A phenylalanine on a helix of bacterial peptide deformylase lies at the heart of this binding site, among other nonpolar side chains and beside a glutamate-rich loop. The binder is a 65-residue helical miniprotein.

Target sequence: MKLVTGEKTPVLRSNAQPVEKVTPEIRSLIRNMRKKMKEWHGVGLAAPQIGLNLQIFVAEIGYTPEYEGKFYAFINPQIISTSAKINEMEEGCLSIPLKAGTIKRHERVTIQGLNEMGKKVKVKASGFLARVFQHEVDHLNGKLFIDTASDMRNIAES

Starting binder: MTPEEKFKKAFMDDLEVLFEVKLSKRARKEKNKLFDEYFKNPGKYSEWNVFALAAKIVVKHIDEQ

Structure prediction before any mutation:
């Protein structure tokens, strides 16, 4: 499993295909995506970022080597409502290395889809979590944060 | 509040909502040190990176209430 990079890479610019059935192979893929996301120090990972044109993303916030964070897996996600209120924050992306830009997003979203067990889930998110969900859903629609970012800047390597 | 204080407060409120906890005194102190480093080193981190690091601090100290 390798990270796909580059703003013009075709799989990152395609509309991802729905998952028709949540199989053991899909569950295994989600586990591997979670593992790779952590190895790459990301808070989210969409299937197009590993070369797969599927409507799957994972997110995990607060994990360490010793502790799990708050973990989310969405299959066929749809944002079904958004707040009128907008906030701004700099974002980065594993697939656009060493870049940051300021993005306006909805303060709150309601997202629904299937979890890794194929069960329907609906999550109301606010703040940073809502932002991560919007960012990851954009990947499934061929959108990258750089498309709408302002104040783009480079992040220094340590 | 200054822009820095507003930023620190917004991250704290989001973290407490996300993890359903009130931050311990130690967690708040460690988080504030991270934010101070961010504001003194503007080319080193995105806000996204800082939030991700702050969330790790919360999880590390979640049982210190």
């Amino acid at each position: 499993m390798k990270l796909v990079t580059g703003e013009k890479t075709p799989v990152l610019r395609s509309n991802a295909q729905p998952v028709e059935k949540v199989t053991p192979e899909i569950r295994s893929l989600i586990r591997n995506m979670r593992k790779k996301m952590k190895e790459w120090h990301g808070v989210g990972l969409a299937a197009p970022q590993i070369g797969l044109n599927l409507q799957i993303f994972v997110a995990e916030i607060g994990y360490t080597p010793e502790y799990e964070g708050k973990f989310y897996a969405f299959i066929n996600p749809q944002i079904i409502s958004t707040s009128a209120k907008i906030n701004e924050m700099e974002e980065g992306c594993l697939s656009i290395p060493l870049k940051a830009g300021t993005i306006k997003r909805h303060e709150r979203v309601t997202i629904q889809g299937l979890n890794e067990m194929g069960k329907k889930v609906k999550v109301k998110a606010s703040g940073f979590l809502a932002r991560v969900f919007q960012h990851e859903v954009d990947h499934l629609n061929g959108k990258l944060f750089i498309d709408t970012a302002s104040d783009m800047r480079n992040i220094a390597e340590s | 509040m200054t822009p820095e204080e507003k930023f620190k407060k917004a991250f704290m409120d989001d973290l407490e909502v996300l993890f359903e906890v009130k931050l311990s005194k130690r967690a708040r102190k460690e988080k504030n040190k991270l934010f101070d480093e961010y504001f003194k080193n503007p080319g080193k981190y995105s806000e996204w990176n800082v939030f991700a690091l702050a969330a790790k601090i919360v999880v590390k100290h979640i049982d210190e209430q």

All structures and outcomes here come from computation, and none has been measured.

At the start, the binder's W48 and F51, on helix 3, rest against that phenylalanine, target F128, while binder L18 and F19, on helix 1, cover target I61. Each mutant makes two replacements in the running best, initially the starting binder.

Q: Binder D14 lies near the like-charged target E107, and binder E47 touches target M89 and hydrogen-bonds with E90 despite their shared charge. What do D14F and E47L do?

A: Computed binding goes down sharply, and no reliable pose emerges. Any relief from charge repulsion may be outweighed by the loss of polar side chains.

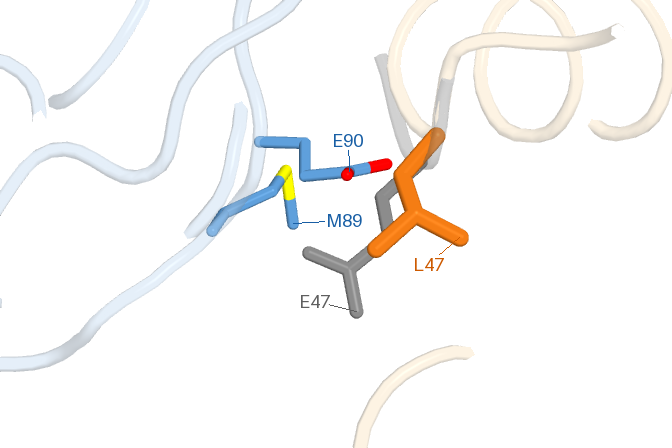
E47L overlaid on the earlier pose near target M89 and E90, with the old side chain gray, the new one orange and target residues blue. Here and below, any dashes link polar atoms that lie close in one sampled model; the discussion ignores those that don't recur across predictions.

Q: Neither N41, in a binder loop, nor L53, on helix 3, keeps steady contact with the target. How do N41D and L53K fare?

A: The pair is predicted to be beneficial and enters the running best. Neither new residue holds a target contact, but binder D14 now rests on target G127. The effect may be indirect, as the contacts do not readily explain it.

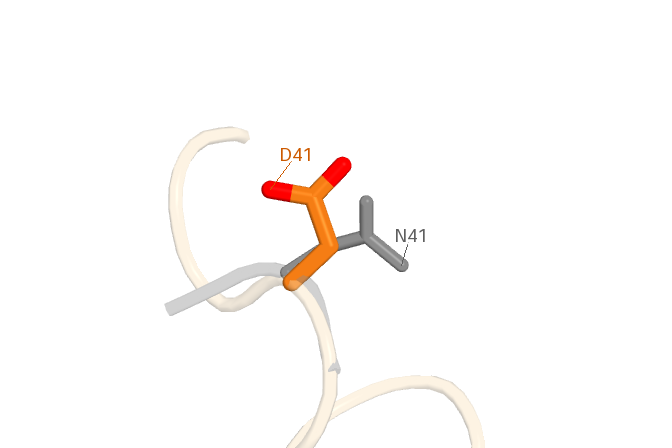
N41D, with no target residue near enough to draw.

Q: Y38, on binder helix 2, hydrogen-bonds to target E90 and R153, while loop residue K44 grazes target I155, A156 and E157. What follows from Y38L and K44R?

A: A large fall in computed binding follows, with the binder's placement uncertain. Leucine lacks tyrosine's hydrogen-bonding hydroxyl, a plausible cause, though K44R may contribute.

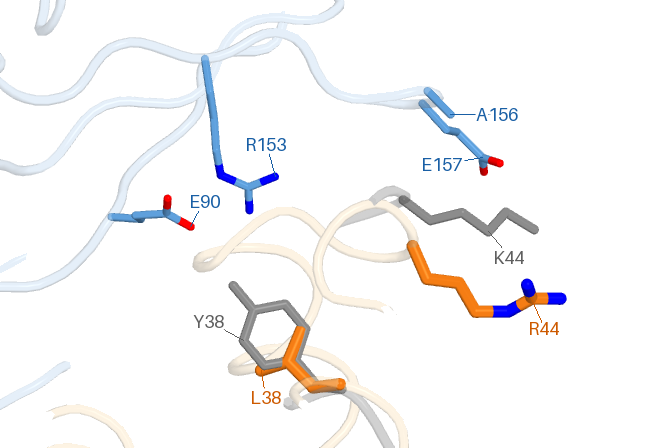
Y38L and K44R overlaid on the earlier pose near target E90, R153, A156 and E157.

Q: On binder helix 1, F11 lies against target N87, M89 and G127; on helix 3, V59 meets target G62 and Y67. What about F11N and V59Y?

A: They are predicted to be strongly deleterious and give no trustworthy pose. Asparagine probably sacrifices nonpolar packing, and tyrosine may crowd the valine's space.

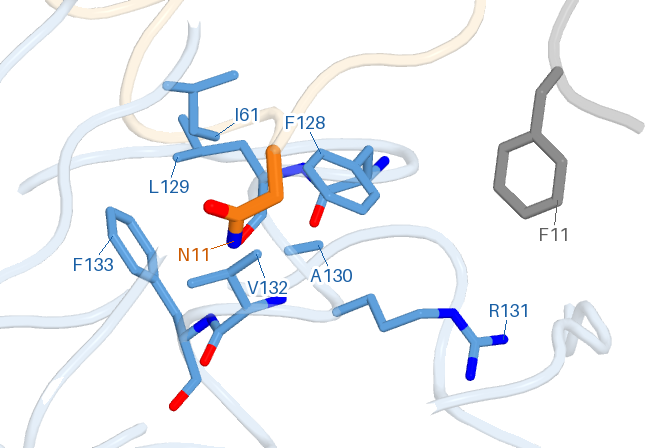
F11N overlaid on the earlier pose near target F128, L129 and R131.

Q: Binder D14 touches target G127 and hydrogen-bonds to the backbone of F128, and binder Y38 bonds to target E90 and R153. What do D14L and Y38K bring?

A: Computed binding drops steeply, and the new contacts are uncertain. Leucine's side chain cannot accept a hydrogen bond, and lysine may be repelled by target R153.

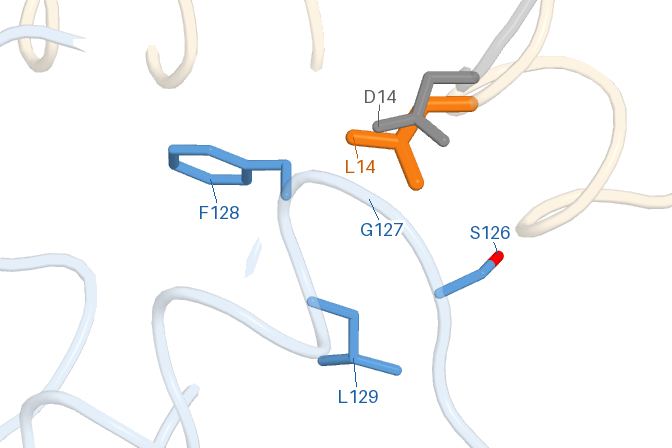
D14L overlaid on the earlier pose near target G127 and F128.

Q: Binder K44 brushes target I155 through E157, and binder F51 sits against target M89 and F128. What happens with K44V and F51D?

A: The mutant is predicted to be highly deleterious and has no dependable pose. Putting a charge against methionine and phenylalanine is probably costly, since aspartate would shed water without gaining a partner.

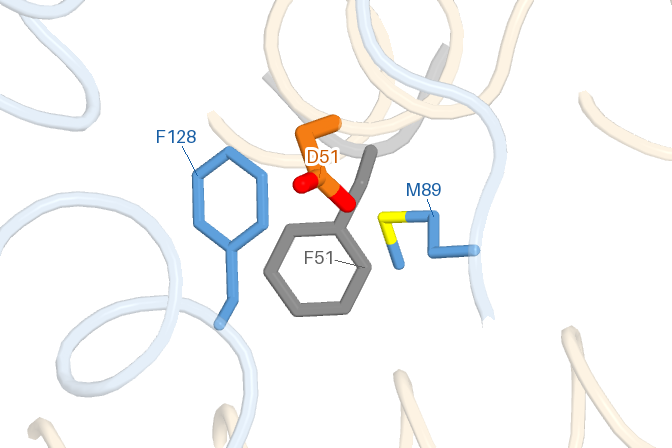
F51D overlaid on the earlier pose near target M89 and F128.

Q: V17, on binder helix 1, just reaches target S126, while K56, on helix 3, lies along target G62, Y63 and T64. How do V17F and K56Y compare?

A: Computed binding goes far down, with no convincing arrangement of the complex. The rigid rings may fit poorly where a small valine and a flexible lysine suffice.

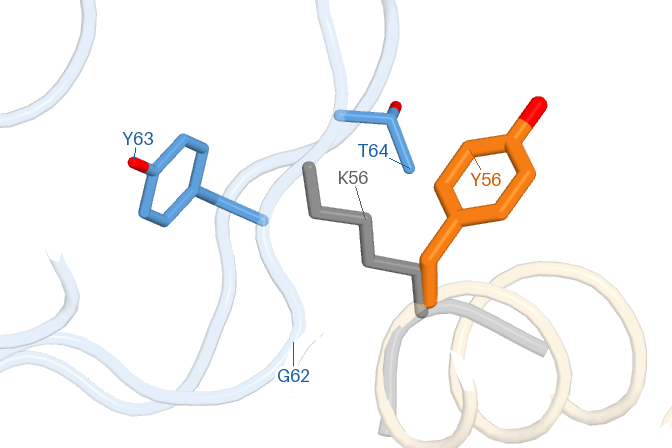
K56Y beside target G62, Y63 and T64.

Q: Binder loop residue P42 hydrogen-bonds through its backbone to target R153, and A52, on helix 3, lightly touches target V43 and F128. What comes of P42L and A52V?

A: Together they are predicted to be strongly deleterious. L42 keeps the backbone bond and V52 now packs against target V43 and F128, so the contacts do not explain the loss. Added packing does not guarantee a better design.

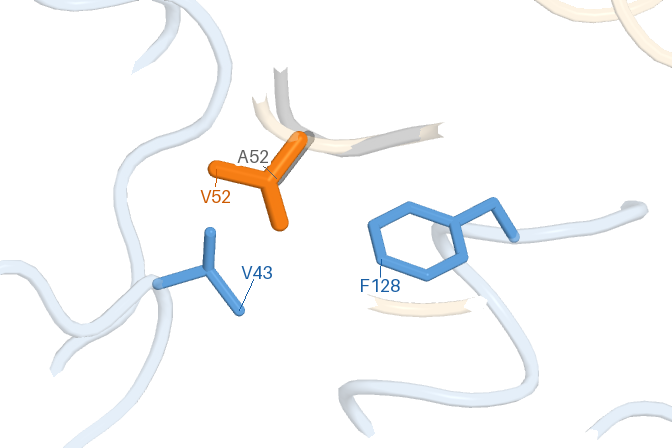
A52V beside target V43 and F128.

Q: Binder E47 touches and hydrogen-bonds with target E90, and binder V59 rests on target G62 and Y67. What is the effect of E47L and V59I?

A: Predicted binding falls a long way, and the pose is unresolved. Both mutants containing E47L do badly, suggesting that leucine suits this polar spot poorly, though neither isolates it.

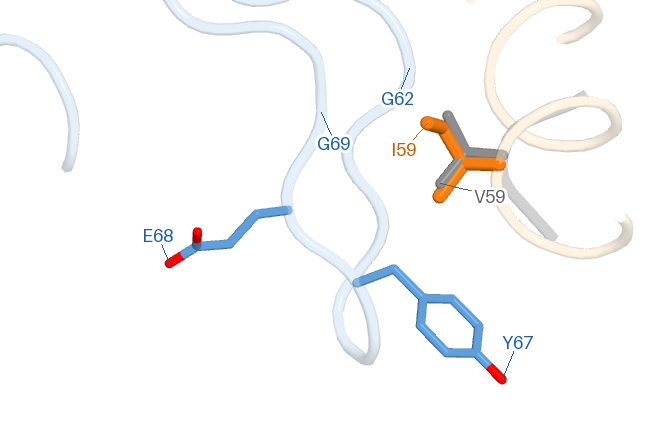
V59I beside target G62, Y67 and E68.

Q: On binder helix 1, F7 and F11 both touch target M89, and F11 also reaches target N87 and G127. What do F7E and F11V change?

A: They lower computed binding greatly. Neither new residue keeps a steady contact, and binder G43 loses its backbone bond to target A156, although binder E47 gains contact with target M89. The rings likely supply reach and nonpolar surface that the replacements lack.

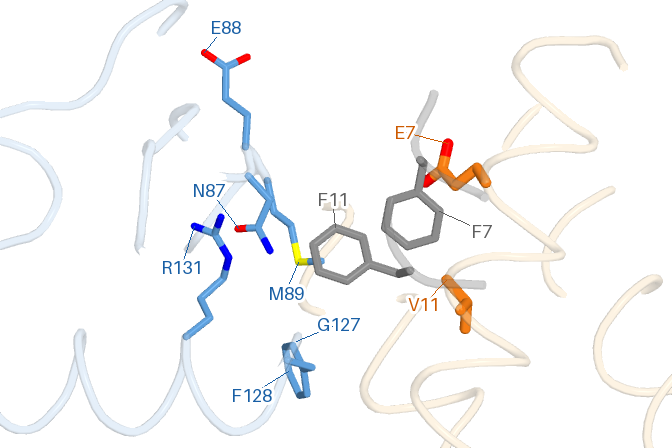
F7E and F11V beside target N87, M89 and G127.

Q: Binder K44 skims target I155 through E157, while binder E47 hydrogen-bonds with target E90, close to its negative charge. How do K44G and E47Q fare?

A: Computed binding goes up sharply, and this becomes the running best. Q47 keeps the packing and hydrogen bonds with target E90 without the charge conflict. G44 still grazes target I155 and A156, while binder G43 loses its bond to A156. Glutamine may help by removing the charge while staying polar, unlike leucine, but glycine's flexibility could also matter.

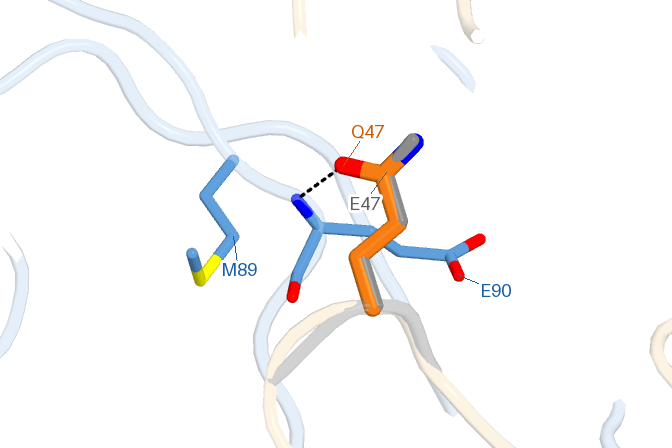
E47Q beside target M89 and E90.

Q: Binder V17 grazes target S126. Binder L18 nestles among target I61, K70 and L129, its backbone bonded to K70. What about V17Y and L18R?

A: The pair is predicted to be very deleterious, with no reliable placement. Arginine would bring a positive charge into a largely nonpolar patch beside a lysine, a likely mismatch.

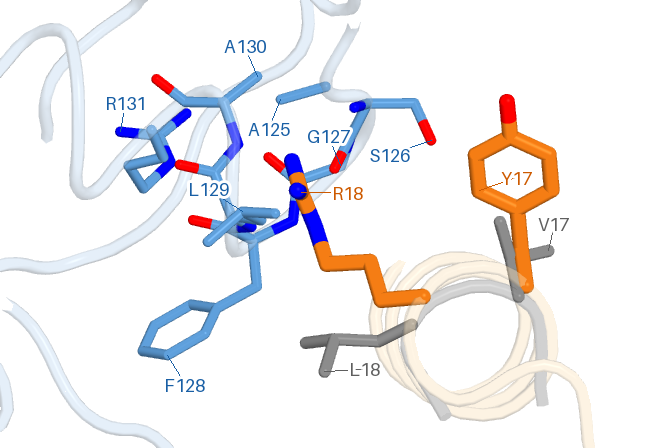
V17Y and L18R overlaid on the earlier pose near target S126 and L129.

Q: With binder D14 bonded to the backbone of target F128, and binder L18 against target I61, K70 and L129, what do D14F and L18I do?

A: Computed binding goes down heavily, leaving the contacts in doubt. Phenylalanine cannot make aspartate's hydrogen bond, and isoleucine's different branching may also disturb the fit.

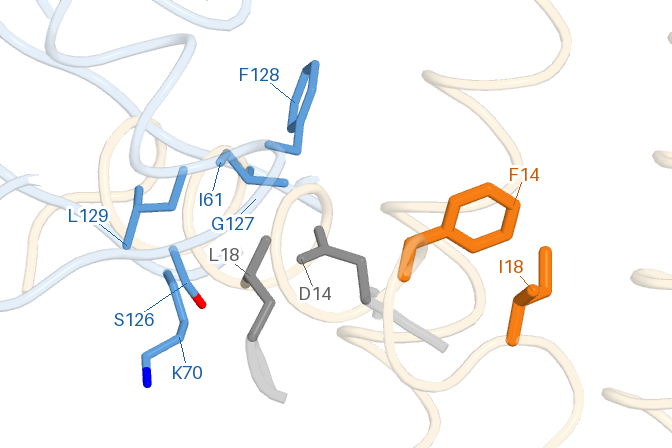
D14F and L18I overlaid on the earlier pose near target I61, K70, F128 and L129.

Q: On binder helix 3, K56 follows the target loop from G62 to T64, and D63 touches target Y67. What results from K56Y and D63Y?

A: The result is a large predicted loss of binding and no credible pose. K56Y again accompanies a loss, hinting that a ring fits this loop badly, though it is never tested alone.

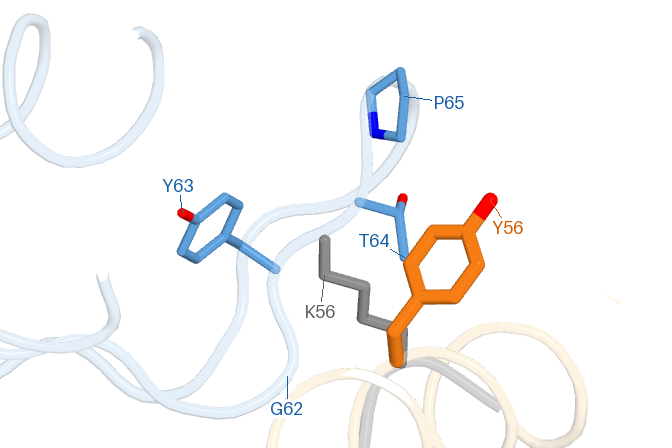
K56Y beside target G62, Y63, T64 and P65.

Q: Binder F51 spans target M89 and F128, and binder D63 leans on target Y67. What happens with F51A and D63S?

A: This mutant is predicted to be strongly deleterious. A51 still touches target F128 but no longer M89, S63 stays on target Y67, and binder K6 loses a salt bridge to target E88. Alanine probably leaves the ring's space underfilled.

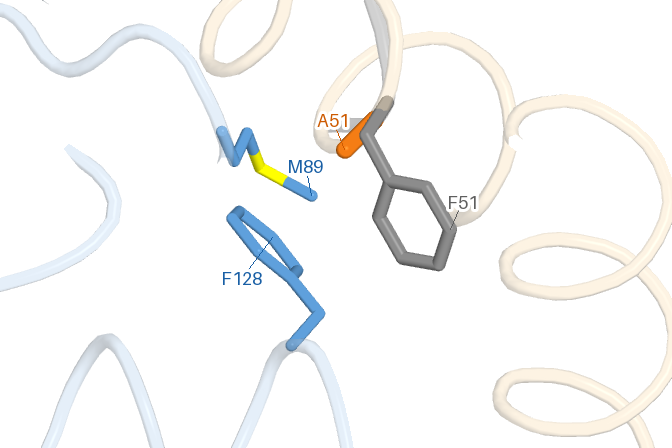
F51A beside target M89 and F128.

Q: Near the end of binder helix 3, K60 and D63 both contact target Y67. How do K60M and D63F compare?

A: Computed binding is much lower, and the binder cannot be placed with confidence. Nonpolar side chains might seem suited to a tyrosine, so the cause is unclear.

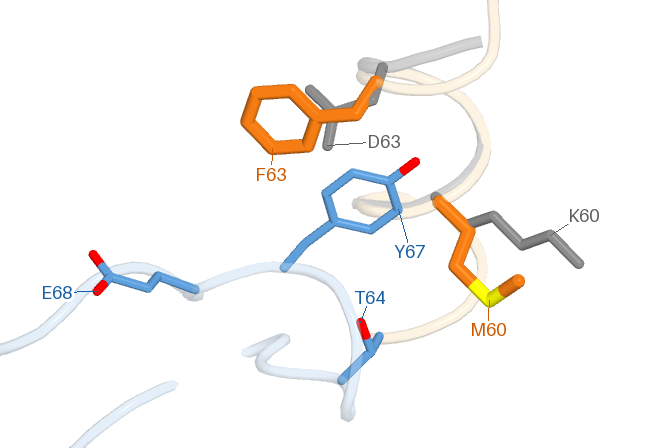
K60M and D63F beside target T64, Y67 and E68.

Q: Binder loop residue S46 touches target E90, and binder K56 runs along target G62 to T64. What do S46K and K56V bring?

A: They bring a steep decline in computed binding and an uncertain pose. Lysine may be too large at position 46 despite its complementary charge, and valine too short at 56.

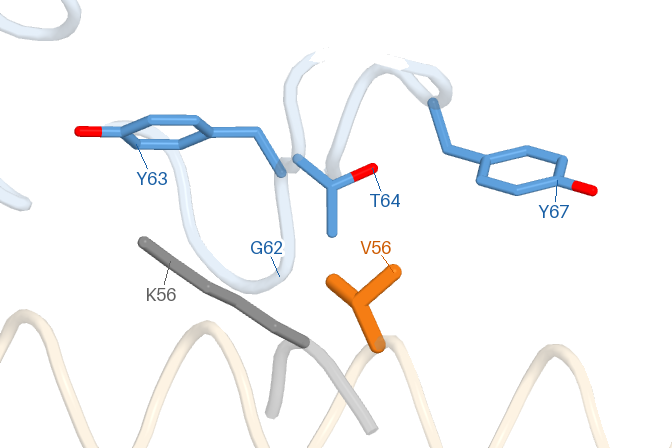
K56V beside target G62, Y63, T64 and Y67.

Q: Binder D14 meets target G127 and the backbone of F128, while binder F19 covers target I61. What is the effect of D14E and F19N?

A: They are predicted to be highly deleterious, with no settled pose. The longer glutamate may misplace the hydrogen bond, and asparagine is probably a poor partner for isoleucine.

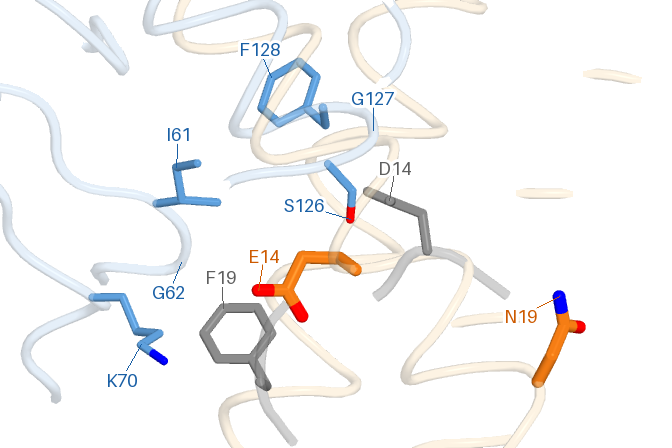
D14E and F19N overlaid on the earlier pose near target I61, G127 and F128.

The best design overall carries N41D, K44G, E47Q and L53K. Its computed binding is far better than the starting binder's, and its interface is predicted with confidence.

Final binder: MTPEEKFKKAFMDDLEVLFEVKLSKRARKEKNKLFDEYFKDPGGYSQWNVFAKAAKIVVKHIDEQ

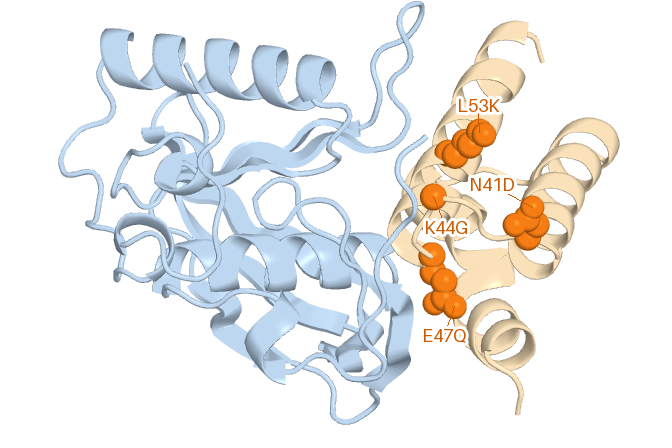
The final complex, with the target pale blue, the binder pale orange and side chains that differ from the start as orange spheres.

The predictions favor a binder with a large nonpolar core at the interface. Binder W48, never replaced here, sits among target V43, E91, F128, R131, V132 and H135. Around it, phenylalanines at binder positions 7, 11 and 51 cover target M89, with F51 also on F128, while binder L18 and F19 cover target I61.

At the edges they favor polar side chains of the right length: aspartate at 14 for the backbone of target F128, and tyrosine at 38 and uncharged glutamine at 47 for target E90. Binder K6 and E20 form salt bridges with target E88 and K70, and binder K56, V59, K60 and D63 line the target loop from G62 to Y67.

Because the replacements come in pairs, each single preference remains an inference. The predictions argue against shrinking or charging the nonpolar core, trading hydrogen-bonding side chains for greasy ones, placing an acid beside target E90, and adding aromatic bulk along the target's G62 to Y67 loop.